# Nanobody design against anaphase-promoting complex subunit 10

The target is anaphase-promoting complex subunit 10 from Macrostomum lignano.

Target sequence: MKLKAQPDYDTQRDEKEGRLRDVSDQAIWWLSSCKPGYGVQNLMSDSLATYWQSDGPQPHLVNIQFRRKTAVCSLCVYVDFKQDESYTPSKLAVKAGNHFQDLEEVESVELLEPSGWVVIDLRSGGRPRRAFILQLVVLANHQNGRDTHLRRIKVLSLAAGGGSGVGDSQQGGGASSLAIFDKIR

Starting nanobody, the first reference (numbered sequentially, not by an antibody scheme): EVQLVESGGGLVQAGGFLRLSCELRGSISSTDPVAWFRQAPGKEREFVAGMGVRSFYAEFVKGRFTISRDNAKSTVYLQMSSLKPEDTAIYFCARPGPGGGDFFTGDFAYWGRGTQVTVSS

The two are predicted to dock like this:
Amino acid sequence: MKLKAQPDYDTQRDEKEGRLRDVSDQAIWWLSSCKPGYGVQNLMSDSLATYWQSDGPQPHLVNIQFRRKTAVCSLCVYVDFKQDESYTPSKLAVKAGNHFQDLEEVESVELLEPSGWVVIDLRSGGRPRRAFILQLVVLANHQNGRDTHLRRIKVLSLAAGGGSGVGDSQQGGGASSLAIFDKIR
Amino acid sequence: EVQLVESGGGLVQAGGFLRLSCELRGSISSTDPVAWFRQAPGKEREFVAGMGVRSFYAEFVKGRFTISRDNAKSTVYLQMSSLKPEDTAIYFCARPGPGGGDFFTGDFAYWGRGTQVTVSS
Repeated sequence: MKLKAQPDYDTQRDEKEGRLRDVSDQAIWWLSSCKPGYGVQNLMSDSLATYWQSDGPQPHLVNIQFRRKTAVCSLCVYVDFKQDESYTPSKLAVKAGNHFQDLEEVESVELLEPSGWVVIDLRSGGRPRRAFILQLVVLANHQNGRDTHLRRIKVLSLAAGGGSGVGDSQQGGGASSLAIFDKIR
Repeated sequence: EVQLVESGGGLVQAGGFLRLSCELRGSISSTDPVAWFRQAPGKEREFVAGMGVRSFYAEFVKGRFTISRDNAKSTVYLQMSSLKPEDTAIYFCARPGPGGGDFFTGDFAYWGRGTQVTVSS
């Protein structure tokens, strides 16, 4: 439930090493609200200096819908209390499912003055969670802030022959090695 | 206050092309996703193409249709080529509401009135 941000976490190491893949570009994203110029493109940008800023009613939502049912391992969220103060989330929930009407809360996290990557494990029984839809819910901000900032989101899935297309040649089928996330956690 | 207005439909011979337009009015971010759906007589409405930051296409139209966006004109286009009689339908543009929806099945809050596309053999 309580997670700490990891300022030194290198989300790209597992991607560069071919174990995990950010599948954000395989989904349609939309937000419950955003200030003009502070929307989804900032959540998908490699820049950590830009951010999504909400401007509507709580709770604030990030909706992520994949074209195909996708096996997801984690949701990585970059937050920075040192810069964002009252815009920084203090409580998040992740919902997942196949249709909007059957979304279930699969994880809930509390954050205390986080700065860095918050890695939210989405696996079920140690295995990647298969879903069409992920919804990130910002339930509360620090200092009772009304609006929220998030600076980047990655959705990590199995990589390296996500179908083991490279022939099952290493680490027990490559892209199926979820033990990598266990080490990070 | 959100309105979507389609135009550009019409009658065209098989193998022809059309460009559909969807004008977005009201409080619309340049990154809000917009989708095209179609409905032929006696059939369920089906996803054709969608665009947010990236574009997505139904398998049956991939390669023949291109979705694009002109933010200065608040307009999303569907460029249709190599049209077949099976493409005959009413084409709608739509977007999801803030609290959710189903982008690929069209459980959306905001819909245009549609524009008829008829492809003769």

All structures and effects on binding described here are computed, not measured.

## 1. V53A and F108G

The first mutant, V53A with F108G, is predicted to bind far more strongly than the reference. In CDR2, alanine rests against target M44 just as valine does, while CDR3 position 108 makes no lasting target contact before or after. The contacts leave the gain unexplained, and neither edit can be credited alone. This mutant becomes the reference.

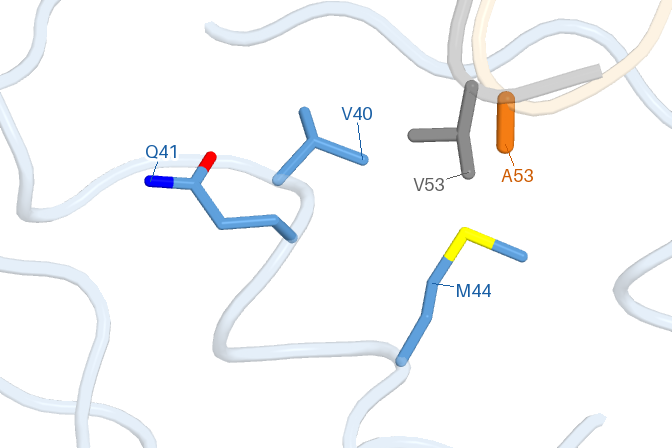
V53A near target V40, Q41 and M44, with the old side chain gray, the new one orange and target residues blue. Each close-up shows one of several predicted models, with close polar atoms joined by dashes; the text counts only contacts that most of the models share.

## 2. G101I

By the model's reckoning, G101I is a much weaker binder than the reference. The CDR3 glycine only grazes target W30, Q65, F100 and I133, and with isoleucine no reliable complex emerges. The loop may lack room for a side chain here, or need a backbone shape that glycine adopts easily.

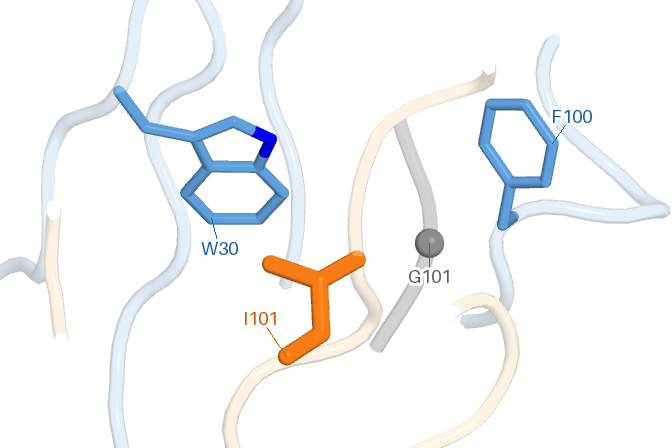
G101I laid onto the reference pose, with target W30 and F100.

## 3. F56I, G101E, D102Y and F103Y

The mutant with F56I, G101E, D102Y and F103Y behaves as a severely compromised binder in the model. In the reference, CDR2 residue F56 lies against target Q26, I28 and R67. In CDR3, D102 hydrogen-bonds to target Q65 and F103 covers target I28 and W30. The mutant has no dependable placement, so blame cannot be assigned, though losing G101 is again a suspect.

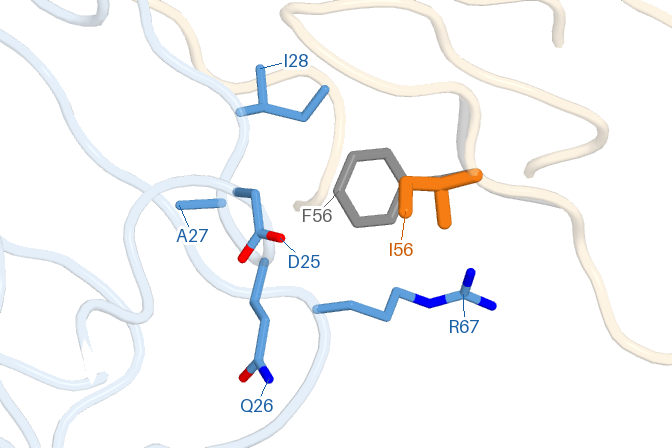
F56I laid onto the reference pose, with target Q26, A27, I28 and R67.

## 4. T31S, R54K, D102N and F103L

Per the model, binding after T31S, R54K, D102N and F103L moves sharply downward from the reference. The binder shifts, and CDR1 position 31 remains only lightly engaged. K54 still meets target D25 and reaches M44, but lacks arginine's hydrogen bond to the D25 backbone. N102 touches target Q65 without aspartate's hydrogen bond, and L103 gives up the packing on target I28 and W30. These losses plausibly add up.

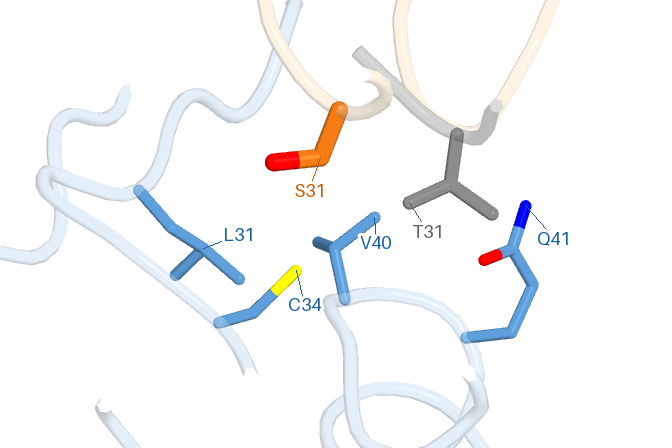
T31S with target L31, C34, V40 and Q41.

## 5. R54F

Incorporating R54F is predicted to boost affinity over the reference. Arginine engages only target D25, including a hydrogen bond to its backbone, whereas phenylalanine spreads across target S24, D25, W29 and M44. Burying a ring against tryptophan and methionine probably outweighs the lost bond. The binder also shifts: A53 moves from target M44 to V40, and T31 meets target C34. This mutant becomes the reference.

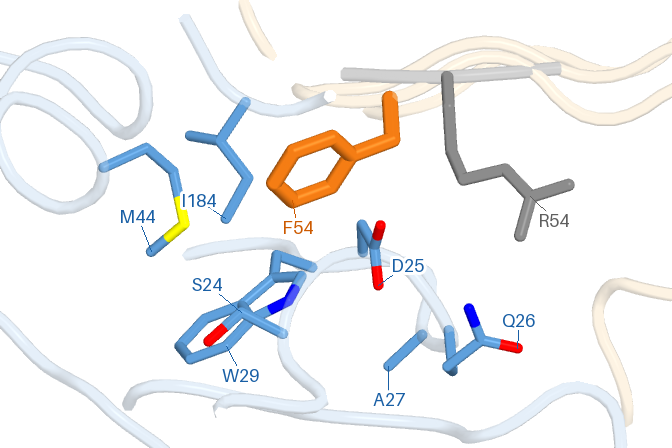
R54F with target S24, D25, W29 and M44.

## 6. S55W

Taken alone, S55W may well bind less tightly than the reference, according to the model. The CDR2 serine has no stable target contact, and tryptophan merely brushes target Q171 and G172. The pose changes and binder T31 leaves target C34. In this setting the large ring seems to disturb the fit without finding a surface of its own.

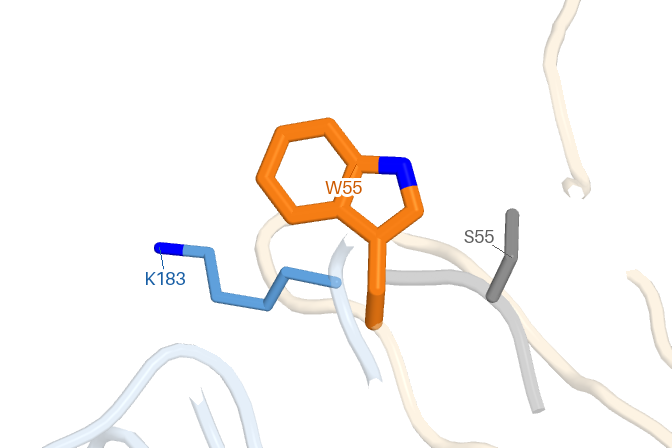
S55W with target K183.

## 7. G99E

For G99E, computed binding is on par with that of the reference. Glycine and glutamate both just skim target F100, so this CDR3 position appears to accept a charged side chain without using it. The reference stays as it is.

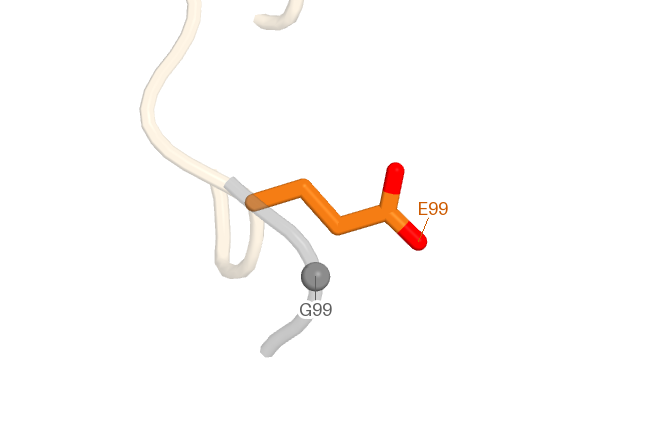
G99E, with no target residue close enough to be drawn.

## 8. F54G, G101L, F103Y and F104Y

The model rates the mutant with F54G, G101L, F103Y and F104Y a far weaker binder than the reference. No trustworthy pose is found. The edits remove the ring lying on target W29 and M44, replace the sensitive G101, and add hydroxyls to both CDR3 rings that meet target I28. Any of these could contribute.

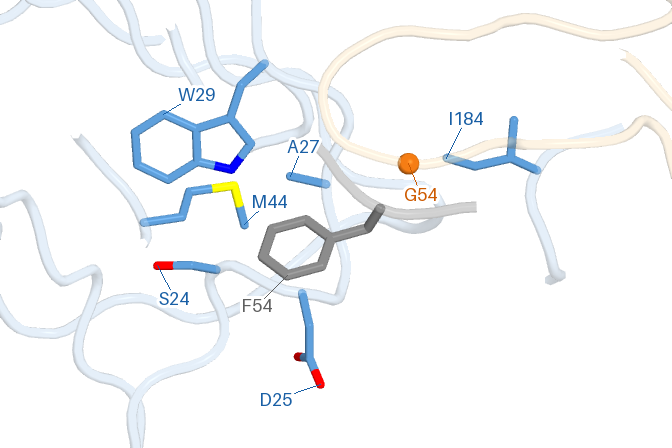
F54G with target S24, D25, W29 and M44.

## 9. A53V, S55W, G97W and G99E

In the prediction, the mutant with A53V, S55W, G97W and G99E behaves as an improved binder. The pose shifts, and the restored V53 reaches target Q41 as well as V40. W55 now lies against target D182 and K183. In CDR3, W97 and E99 make backbone hydrogen bonds to target W30 and Q135 respectively, and P98 regains target S32 and N63. Binder Y57 and G101 lose their backbone bonds to the target.

S55W alone is unfavorable and G99E alone neutral, so the gain may come from the other edits or from the combination. This mutant becomes the reference, with all four edits carried forward.

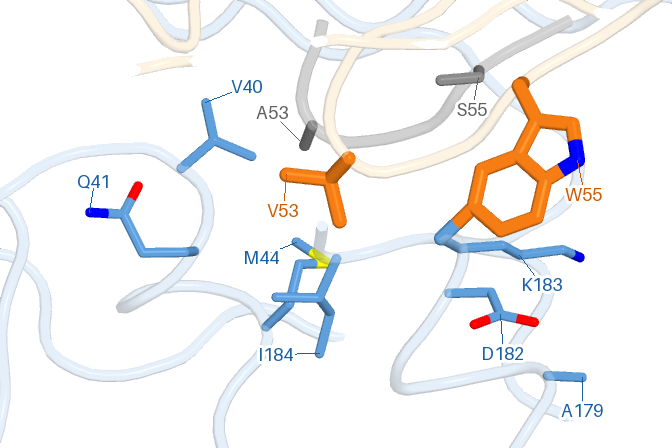
A53V and S55W with target V40, Q41, D182 and K183.

## 10. G100A

With G100A, modelled binding moves neither up nor down appreciably from the reference. The added CDR3 methyl turns a glancing contact with target F100 into packing. As the pose adjusts, binder D102 and D107 also meet that ring and E99 meets target L61, but W55 leaves target K183. Gains and losses may cancel, and the edit is not kept.

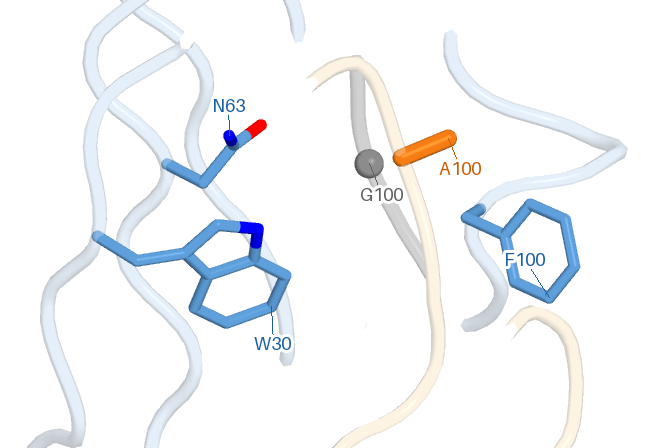
G100A with target W30, N63 and F100.

## 11. D102Y and F103Y

Incorporating D102Y and F103Y is expected to reduce affinity relative to the reference. Y103 keeps phenylalanine's contacts. Y102 exchanges aspartate's hydrogen bond to target Q65 for packing on target Q65, F132 and I133 and a bond to the target F66 backbone. The broader contact does not account for the decline; the lost Q65 bond or a poorly accommodated hydroxyl at 103 might.

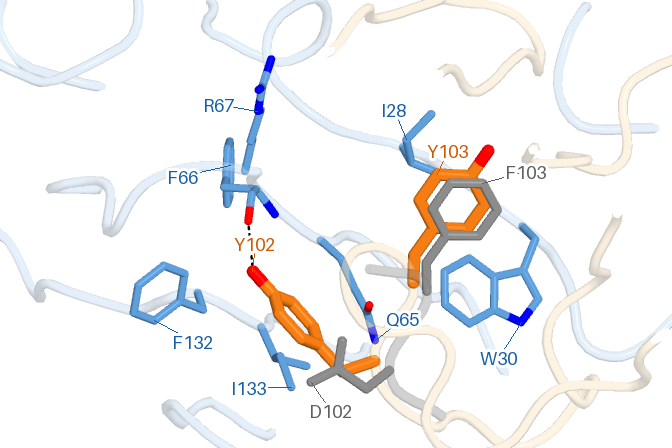
D102Y and F103Y with target I28, W30, Q65, F66, F132 and I133.

## 12. G101N and F103I

The mutant with G101N and F103I may well bind less tightly than the reference, the model suggests. N101 remains at the fringe of the contact, while I103 still covers target I28 and W30 and adds packing on Q65. The binder shifts, but the contacts reveal no clear cause. Losing either glycine's flexibility or the flat ring could be responsible.

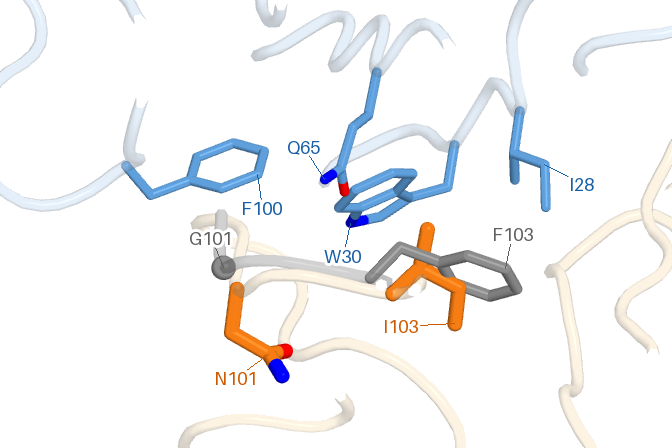
F103I and G101N with target I28, W30, Q65 and F100.

## 13. F103D

Predicted binding of F103D is far weaker than that of the reference. Phenylalanine covers target I28 and W30 and makes a backbone hydrogen bond to Q65, whereas aspartate yields no convincing complex. A short, charged side chain probably cannot cover this hydrophobic patch and is costly to bury there.

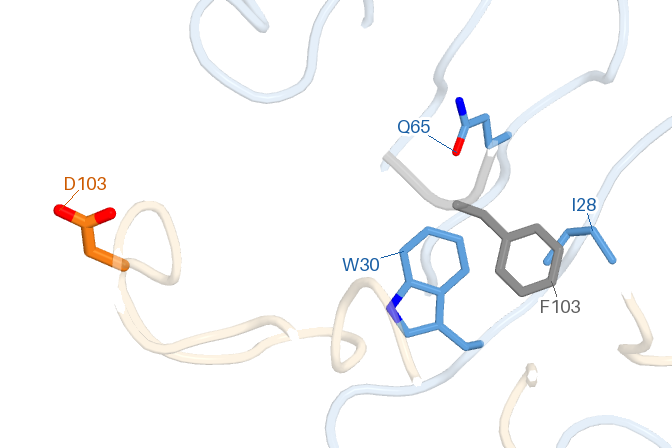
F103D laid onto the reference pose, with target I28, W30 and Q65.

## 14. F54I, P98N, F103L and F104Y

By the model's estimate, F54I with P98N, F103L and F104Y gives a much weaker binder than the reference. No credible pose remains. The edits alter rings on target W29, W30 and I28, along with the proline that meets target S32 and may stiffen CDR3. Their separate effects are unknown.

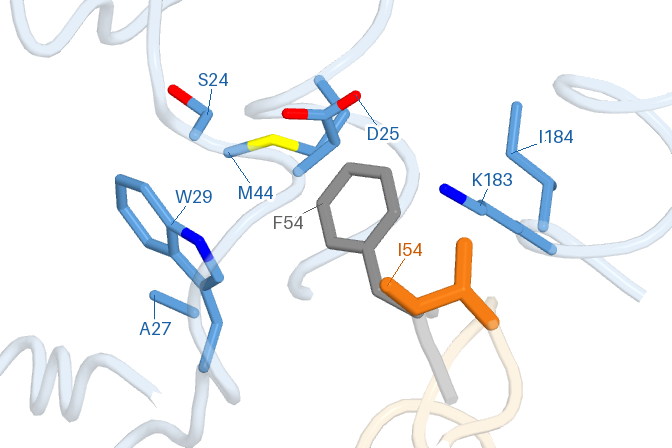
F54I laid onto the reference pose, with target S24, D25, W29 and M44.

## 15. G52K, F56L, P98I and D102E

The mutant with G52K, F56L, P98I and D102E behaves as a badly compromised binder in the model. Its placement is uncertain. Lysine may crowd target I28, which CDR2 residue G52 barely reaches. The other edits remove the ring on target Q26 to I28, replace the proline and lengthen the acid that bonds to target Q65. None is isolated as the cause.

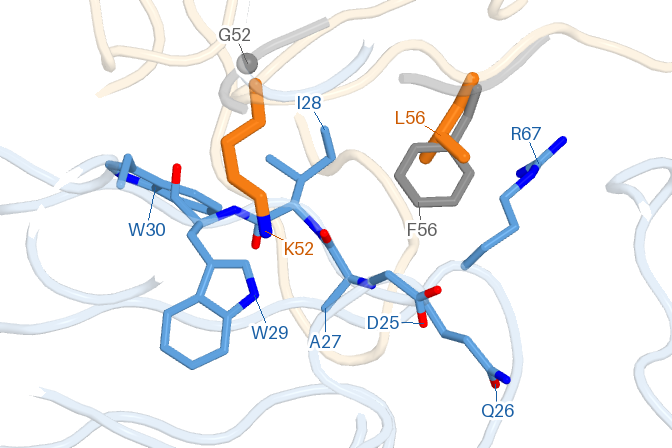
F56L and G52K laid onto the reference pose, with target Q26, A27, I28 and R67.

## Final design and what the predictions favor

The best design is mutant 9, predicted to bind far better than the start through a confidently modelled interface. Its net edits are R54F, S55W, G97W, G99E and F108G.

Final sequence: EVQLVESGGGLVQAGGFLRLSCELRGSISSTDPVAWFRQAPGKEREFVAGMGVFWFYAEFVKGRFTISRDNAKSTVYLQMSSLKPEDTAIYFCARPWPEGGDFFTGDGAYWGRGTQVTVSS

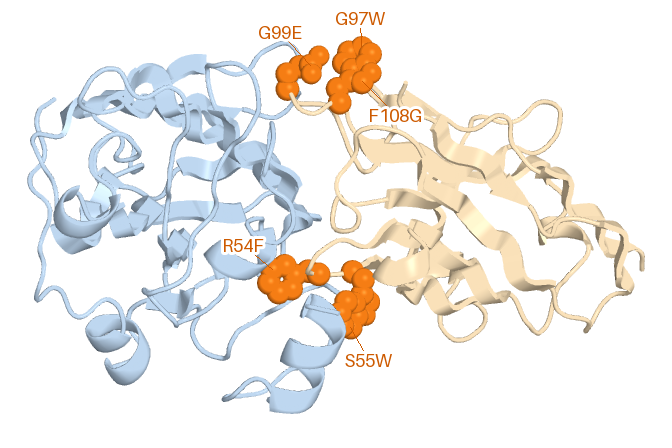
The final complex, with the target pale blue, the binder pale orange and side chains that differ from the start as orange spheres.

The predictions favor hydrophobic cover for the target strand from A27 to W30. Binder F56, F103 and F104 gather on target I28, while P33, P96 and F103 meet target W30. The clearest single-edit evidence supports phenylalanine at binder 54, against target W29 and M44, and at binder 103, where aspartate fails and no mutant carrying a replacement matches its reference.

Around this core, the favored design has hydrogen bonds from binder D102 to target Q65 and from binder D107 to target Q101, plus backbone bonds involving binder 97, 98, 99 and 103. Binder positions 99 and 100 tolerate glutamate and alanine respectively, while W55 fares well only alongside other edits.

The predictions argue against replacing binder G101, putting an acid at 103, or changing several core contacts at once. Extra contacts alone do not ensure better predicted binding.